Design review: a nanobody against a cytochrome b5 heme-binding domain-containing protein

The site on this target mixes two kinds of chemistry that ask for different partners. Aromatic rings form a greasy, uneven surface, while lysines around them carry positive charge and stay happiest in water unless something negative or polar meets them. A flexible, glycine-rich loop runs alongside, offering mostly backbone. A binder has to cover the rings, answer the charge and fit closely against the loop, all at once.

The target is a cytochrome b5 heme-binding domain-containing protein from a eukaryote, and the binder is a nanobody, a single antibody domain that binds mainly through three loops, CDR1 to CDR3. All structures and all outcomes below are computed, and none has been measured.

Target sequence: MEFTPAQLIQYNGTDPSKPIYVAIKGRVFDVTTGKSFYGPGGAYAMFAGKDASRALAKMSKNDDDVTPSLDGLTEKEMGVLSDWEKKFEAKYPVVGRVV
Starting nanobody sequence: QVQLVESGGGLVQAGGSLRLSCAASGNISGDYAMGWYRQTPGSQRELVATIYAKNFGSAGNTNYVDSVKGRFTISGDNAKNTVYLQMSSLKPEDTAVYYCNLLVLDFKSGSFYDYWGQGTQVTVSS

Modelled complex:
Amino acid sequence: MEFTPAQLIQYNGTDPSKPIYVAIKGRVFDVTTGKSFYGPGGAYAMFAGKDASRALAKMSKNDDDVTPSLDGLTEKEMGVLSDWEKKFEAKYPVVGRVV
Amino acid sequence: QVQLVESGGGLVQAGGSLRLSCAASGNISGDYAMGWYRQTPGSQRELVATIYAKNFGSAGNTNYVDSVKGRFTISGDNAKNTVYLQMSSLKPEDTAVYYCNLLVLDFKSGSFYDYWGQGTQVTVSS
């Protein structure tokens, strides 16, 4: 399934009837079972309904880093992002991609 | 390195109550959540309730599956590293093995892994 950023934000946990999604490298993960982290008030709620690629690469919870942009990332930071992508893939279903 | 010890399961009549406990021991570093999942034979484990560790002793950052909202309450005790599930108005559909879960998610360390208890049977008779 394909999601625009405007569609993706609808899955940020504010509507309890909807699943919670996080995008990583354009892949959309269903993180609903992690609701205590990604739901409203959770430690990583800033990622819900958004592409968290830059934030994961930089190991950052800063709202300004919650973007798909990989500009200026080092090889080490790109490796960290790939490691996080693998961890999410092992725990959460992939349900689509961002377009 | 983390052990989860569950207690409180058993047999109860419909409409009754049970309280599950799960004590966590060992070194827990980073952000984590604790919670309860349940499973019937032939099905996948289902999330029941979770609580973020910073909010043990408060209502913040708790999550419930819709079928238990208003009937089950998750809480924690930071001093004991223990999470509780108070189950009220129990229904035959609540019959399952209940598993305690501790999920570490810590971006600083890159940690992302689960610990599971052995499970405790809850049986609700009609």
């Amino acid at each position: 399934m394909e999601f625009t950023p405007a569609q993706l934000i609808q899955y940020n946990g504010t509507d309890p009837s909807k699943p919670i999604y996080v995008a990583i490298k354009g892949r959309v993960f269903d993180v609903t079972t992690g609701k205590s982290f990604y739901g409203p008030g959770g430690a990583y709620a800033m990622f819900a309904g958004k592409d968290a690629s830059r934030a994961l690469a930089k190991m950052s919870k800063n709202d300004d880093d919650v973007t798909p942009s990989l500009d200026g990332l080092t090889e080490k930071e790109m490796g960290v992002l790939s490691d996080w992508e693998k961890k999410f893939e092992a725990k959460y279903p992939v349900v689509g991609r961002v377009v | 390195q983390v052990q989860l010890v569950e207690s409180g399961g058993g047999l109860v009549q419909a409409g009754g109550s049970l309280r599950l406990s799960c004590a966590a021991s060992g070194n827990i570093s980073g952000d984590y959540a604790m919670g309860w999942y349940r499973q019937t034979p032939g099905s996948q484990r289902e999330l029941v309730a979770t609580i973020y560790a910073k909010n043990f002793g408060s209502a913040g950052n708790t999550n419930y599956v819709d079928s238990v909202k208003g009937r089950f309450t998750i809480s924690g005790d930071n001093a004991k590293n223990t999470v509780y599930l108070q189950m009220s108005s129990l229904k035959p559909e609540d019959t399952a093995v209940y598993y305690c879960n501790l999920l570490v998610l810590d971006f600083k360390s890159g940690s992302f892994y689960d610990y599971w208890g052995q499970g405790t049977q809850v049986t609700v008779s009609s």

Numbering runs sequentially along each chain, so nanobody positions do not follow antibody numbering schemes. On the target, the rings are F37, Y38, Y44, F47, W84, F88 and Y92, the lysines are K35, K61, K87 and K91, and the loop is G39 to A43. In the starting model, the nanobody's CDR3 does most of the covering: L103, L105, F107 and F112 lie against the rings, and D114 forms a salt bridge with K91. In CDR1, D31 hydrogen-bonds to Y44 and A33 rests on F37. Y52 of CDR2 reaches F37 and A43.

Each variant below is compared with the reference, meaning the best design so far.

1. The first variant is Y32N/T50R. In the starting design, Y32 in CDR1 makes only marginal contact with the target's F37, and T50 in CDR2 only grazes the target's S36. The pair scores far below the reference, which stays as it was. The model gives no trustworthy pose, so there are no new contacts to read. A likely factor is size and charge, since R50 puts a long, positive side chain where a small, neutral one sat, but the two changes are not separated here.

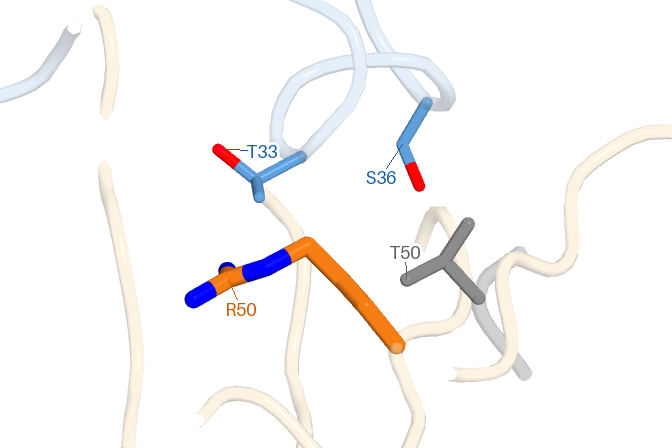
Close-up of T50R beside target residues T33 and S36, with the old side chain gray, the new one orange and the target blue. In every panel, a dashed line is a polar contact in that particular model; a bond that most other predictions lack is treated as absent in the text.

2. The next variant, L103P/S111A, alters two CDR3 positions. L103 lies against F37, while S111 has only slight contact with W84. In silico the variant underperforms the reference, plainly though not drastically, and is not kept. Its pose is too uncertain to interpret. P103 offers less nonpolar side chain to F37 than leucine does, which may contribute, but the share of S111A is unknown.

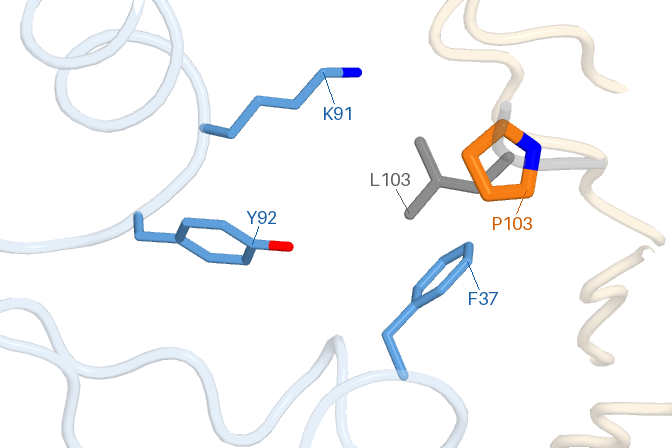
L103P laid onto the reference pose, near target residues F37, K91 and Y92.

3. Variant T50I/D106L returns to T50, still at the edge of S36, and adds D106 in CDR3, which sits lightly against Y44 and W84. The combination is predicted to be strongly damaging, and the reference is unchanged. No reliable interface emerges from the model. Both changes replace a polar side chain with a greasy one, a plausible cost at the margin of a site rich in lysine, though either could be responsible.

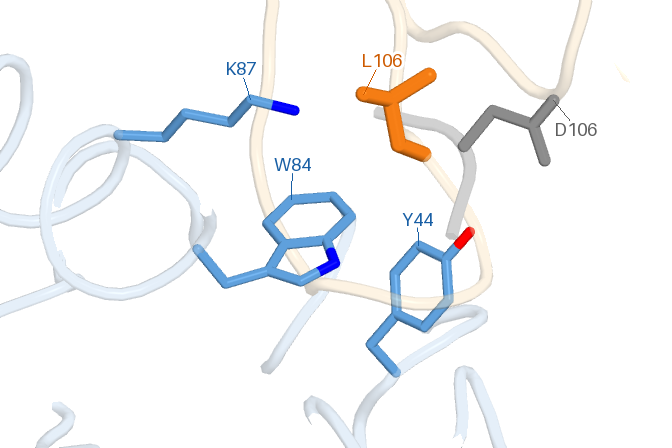
D106L laid onto the reference pose, near target residues Y44, W84 and K87.

4. Variant D31E lengthens an acidic side chain in CDR1. D31 hydrogen-bonds to the target's Y44 and packs against it. The change is predicted to be advantageous, so E31 is carried forward in the new reference. The modelled E31 no longer shows the hydrogen bond but touches both A43 and Y44. A reasonable inference is that the longer side chain covers more of the target while keeping its negative charge on a positively charged surface.

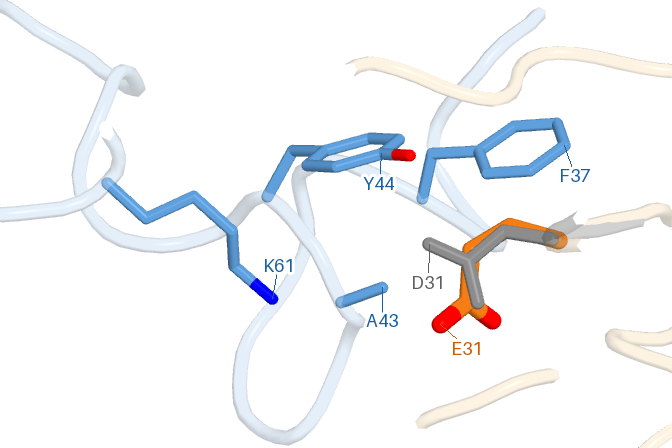
Close-up of D31E with target residues F37, A43, Y44 and K61.

5. Variant I51Q/F107V joins a CDR2 change to a CDR3 change. I51 only brushes S36. F107 is far more engaged: its side chain lies among Y44, F47, A55, L56, M59, S60, K61 and W84, and its backbone hydrogen-bonds to Y44. The variant falls far below the reference, which keeps both original residues. With no dependable pose, the contacts cannot say which change matters. Valine fills less space than phenylalanine and glutamine is more polar than isoleucine, so either is a candidate.

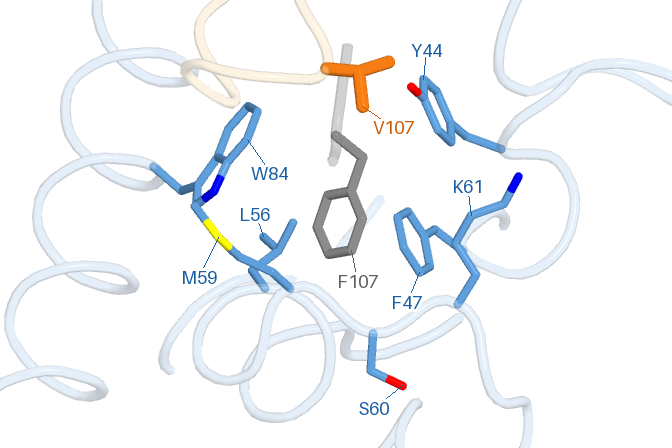
F107V laid onto the reference pose, among target residues Y44, F47, L56, M59, S60, K61 and W84.

6. Variant L103H tests CDR3 position 103 alone. In the current model L103 packs against F37 and K91. The change is predicted to be tolerated, scoring level with the reference, and L103 is retained. H103 touches the same two residues. Histidine's flat aromatic ring can probably stand in for leucine's greasy side chain against F37, which would fit the lack of any clear difference.

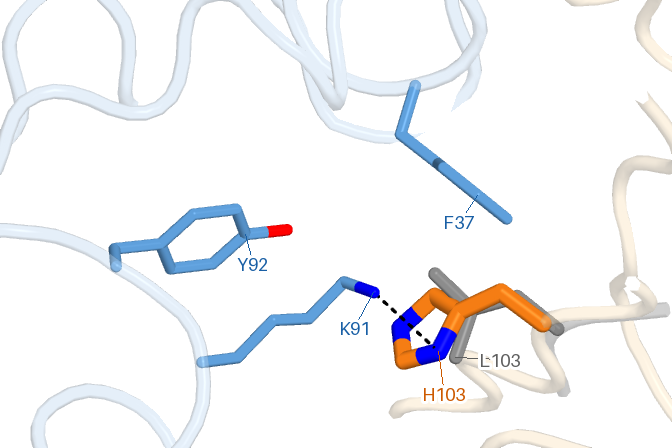
Close-up of L103H with target residues F37, K91 and Y92.

7. Variant F107V/K108R changes neighbors in CDR3. F107 has the broad contacts described above, and K108 makes slight contact with M59. This variant outperforms the reference in silico, and V107 and R108 are both carried forward. V107 keeps its backbone hydrogen bond to Y44 and still packs on Y44, F47, L56, M59 and W84, but no longer on A55, S60 or K61. R108 lies close to K61, a like charge that offers no obvious benefit. Perhaps the smaller, still nonpolar valine fits this pocket more comfortably, but the gain belongs to the pair.

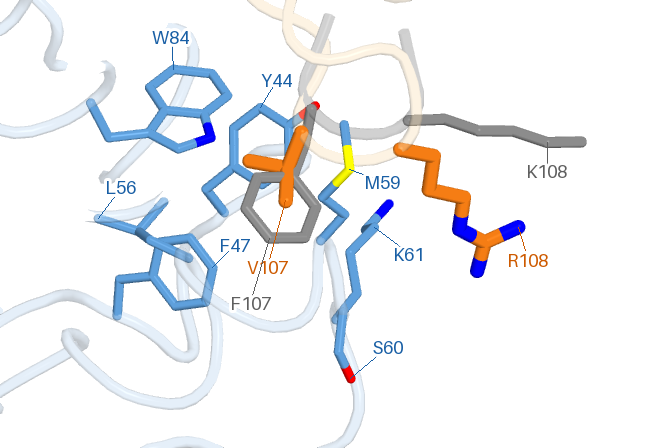
Close-up of F107V and K108R with target residues Y44, F47, L56, M59, S60, K61 and W84.

8. Variant L103P/L105M alters two greasy CDR3 residues. L103 packs on F37 and K91. L105 sits among F37, Y38, Y44 and W84, and its backbone hydrogen-bonds to Y44. The pair scores far below the reference, so both leucines stay. No pose can be trusted here. Methionine is nonpolar like leucine, so polarity alone does not explain the drop at 105, and the loss of leucine's bulk at 103 may contribute. The damage cannot be assigned to one change.

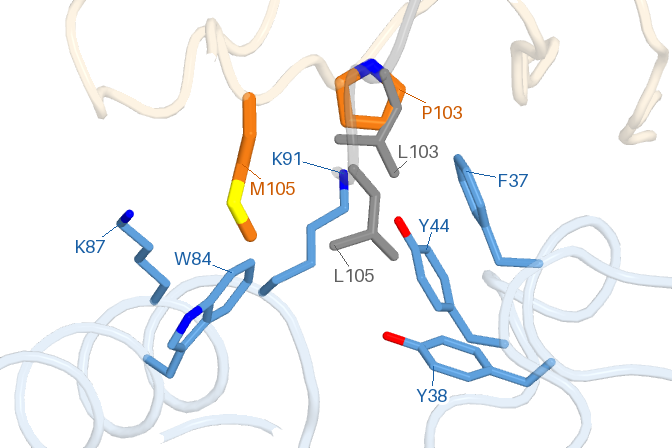
L103P and L105M laid onto the reference pose, near target residues F37, Y38, Y44, W84, K87 and K91.

9. Variant I51Q takes the earlier CDR2 change by itself. I51 still only skims S36. Even alone, the change is predicted to be severely damaging, and I51 remains in the reference. The model again leaves the binding arrangement unresolved. This shows that I51Q is enough to cause a large drop, although the slight contact with S36 gives little explanation. A long polar side chain may simply be poorly accommodated here.

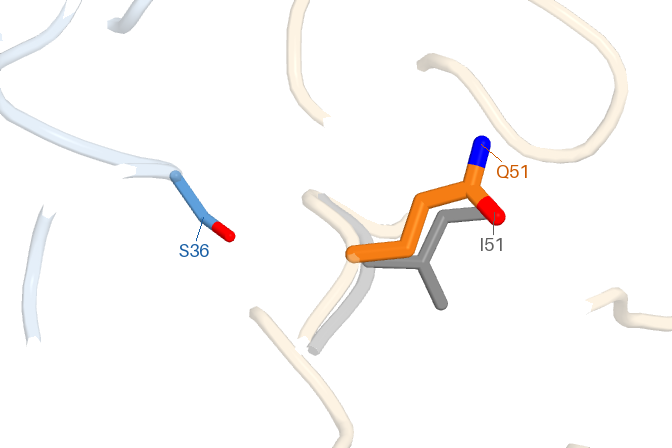
I51Q laid onto the reference pose, near target residue S36.

10. Variant L105H/G110P makes two CDR3 changes. L105 has the ring contacts and backbone hydrogen bond already described, and G110 hydrogen-bonds through its backbone to K87. Together the changes score about level with the reference and are not adopted. H105 holds the same packing and backbone bond and adds a hydrogen bond to Y38. P110 loses the link to K87 but packs on M59 and W84. Elsewhere, Y52 touches F37 and N61 gains a backbone hydrogen bond to S36, while F112 loses F88. Gains and losses may roughly cancel.

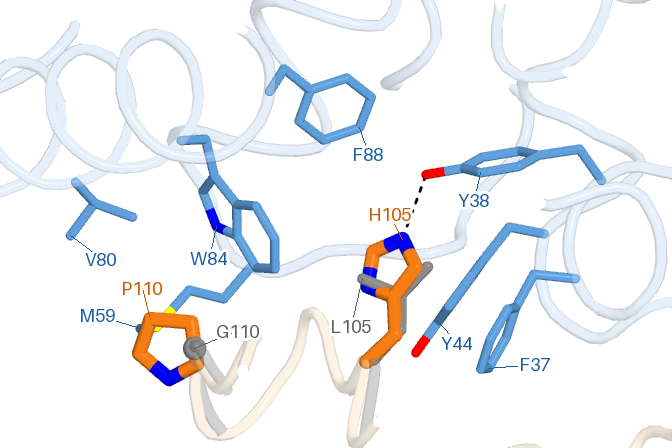
Close-up of L105H and G110P with target residues F37, Y38, Y44, M59, V80, W84 and F88.

11. Variant E31L revisits CDR1 position 31, where the reference's E31 packs on A43. The change is predicted to be highly damaging, and E31 stays. The model offers no firm pose to compare. Leucine is similar in size to glutamate but carries no charge, so the likely loss is the negative charge facing a lysine-rich surface.

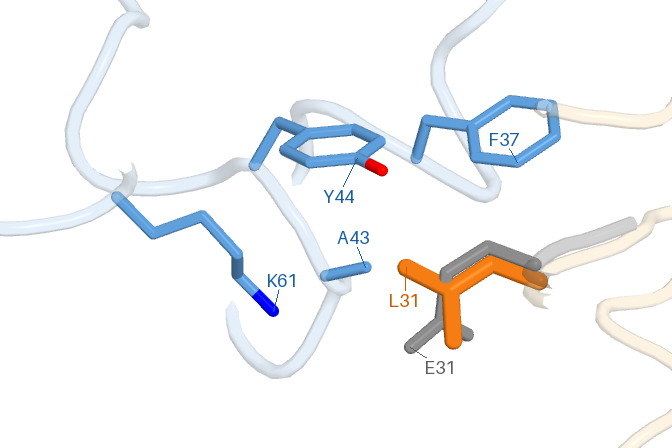
E31L laid onto the reference pose, near target residues F37, A43, Y44 and K61.

12. Variant T50I isolates the CDR2 change seen earlier beside D106L. In the current model T50 hydrogen-bonds to S36. The variant underperforms the reference by a wide margin, and T50 is kept. Its interface cannot be modelled with confidence. Isoleucine has no hydroxyl and cannot make that hydrogen bond, so the loss of polarity is a sensible suspect.

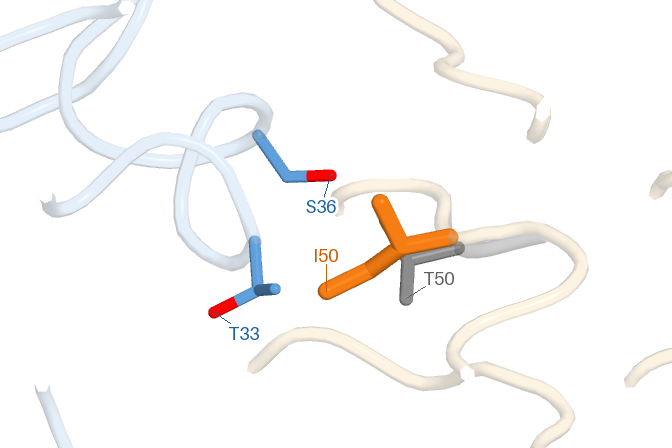
T50I laid onto the reference pose, near target residues T33 and S36.

13. Variant D106P changes one CDR3 residue, D106, which has only light contact with Y44 and W84. It scores far below the reference, and D106 remains. There is no credible pose to inspect. The contacts explain little of so large a drop. One possibility is the loss of a negative charge near a positive surface, which D106L would share.

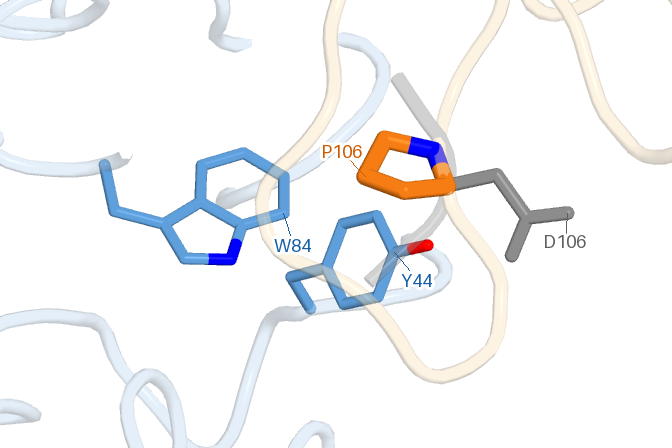
D106P laid onto the reference pose, near target residues Y44 and W84.

14. Variant G110E/S111M places two larger side chains side by side in CDR3. G110 hydrogen-bonds through its backbone to K87, and S111 just reaches W84. The pair is predicted to be badly damaging, and the reference stands. The resulting pose is unclear. A negative charge near K87 might have been expected to help, so added bulk is the likelier problem, but the changes are not separated.

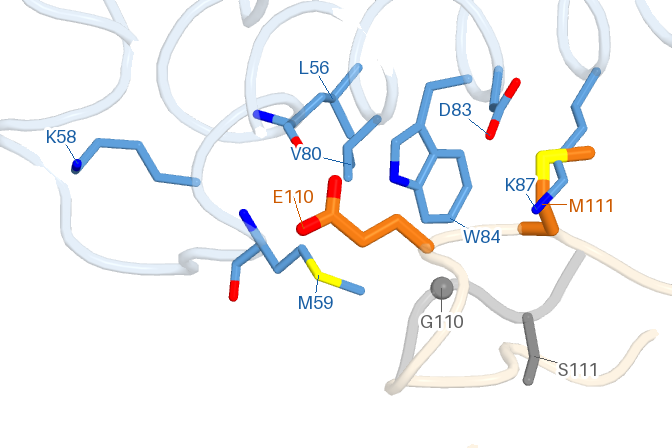
G110E and S111M laid onto the reference pose, near target residues L56, K58, M59, V80, D83, W84 and K87.

15. Variant A33K replaces a small CDR1 residue that packs on F37. In silico it falls far short of the reference, and A33 is retained. Nothing reliable can be said about where K33 would settle. Lysine is much longer than alanine and adds positive charge to a site that already has plenty, so it probably suits this spot poorly.

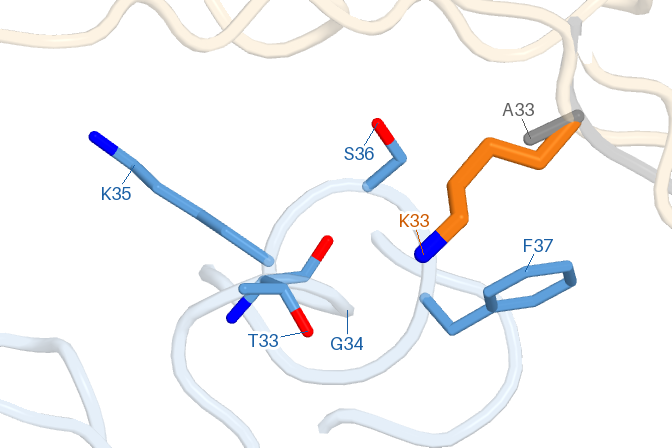
A33K laid onto the reference pose, near target residues T33, G34, K35, S36 and F37.

16. Variant I51S tries a small polar residue at CDR2 position 51, where I51 has only a faint contact with S36. The change is predicted to be strongly advantageous, far above the reference, and S51 is carried forward. S51 itself still hardly meets S36. Around it, Y52 and N61 now pack on G42, and the backbone of T62 hydrogen-bonds to K35, while T50 loses its hydrogen bond to S36. The smaller side chain may let the neighboring residues sit closer to the target.

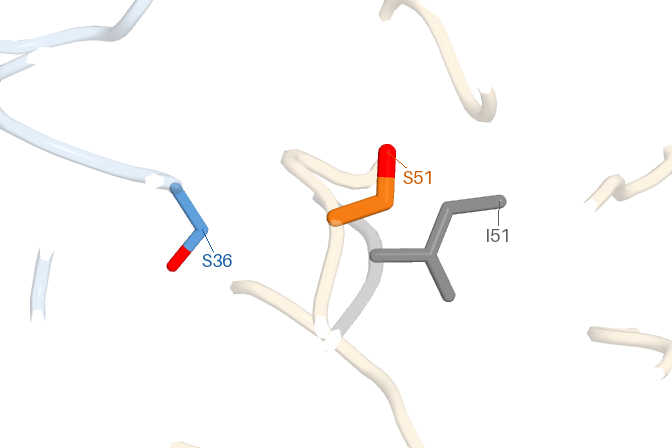
Close-up of I51S with target residue S36.

The best design overall is this last one, which carries D31E, I51S, F107V and K108R and is predicted to be far better than the starting nanobody.

Final nanobody sequence: QVQLVESGGGLVQAGGSLRLSCAASGNISGEYAMGWYRQTPGSQRELVATSYAKNFGSAGNTNYVDSVKGRFTISGDNAKNTVYLQMSSLKPEDTAVYYCNLLVLDVRSGSFYDYWGQGTQVTVSS

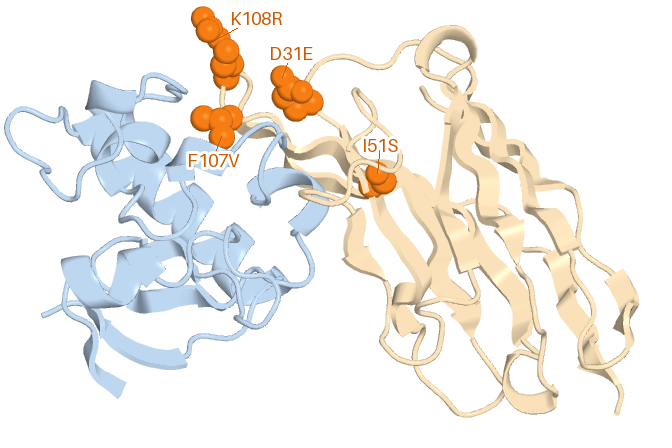
The whole final complex, with the target pale blue, the nanobody pale orange and the side chains that differ from the start shown as orange spheres.

What this target wants from a binder, as far as the predictions go, is a greasy center with a polar, partly acidic rim. In the final model, L103, L105, V107 and F112 cover the rings from F37 to Y92. Position 103 accepts leucine or histidine, while both variants containing proline there score lower, each alongside another change. Position 105 tolerates histidine in a pair. Position 107 can shrink to valine, at least together with K108R.

At the rim, the predictions favor negative charge. E31 forms a modelled salt bridge with K61, and D114 forms one with K91. Glutamate is preferred to aspartate at 31, and leucine fares badly. D106 is best left alone, although its contacts do not show why.

Beside the glycine-rich loop, small and polar residues look best. Serine at 51 is strongly favored over isoleucine, and glutamine is strongly disfavored, so size seems to matter as well as polarity. T50 should stay, since isoleucine there is damaging by itself, even though the final model lacks its hydrogen bond to S36. The side chains of N55, N61 and N63 hydrogen-bond to the target's backbone between T32 and G41, a good use of a surface that offers few side chains.

The predictions advise against a long, positive side chain at 33, where alanine rests on F37, and urge caution with bulk at 110 and 111. Proline at 110 is tolerated beside L105H, whereas glutamate with S111M is not. Small changes in size at the edge of this site can matter as much, in the models, as changes at its center.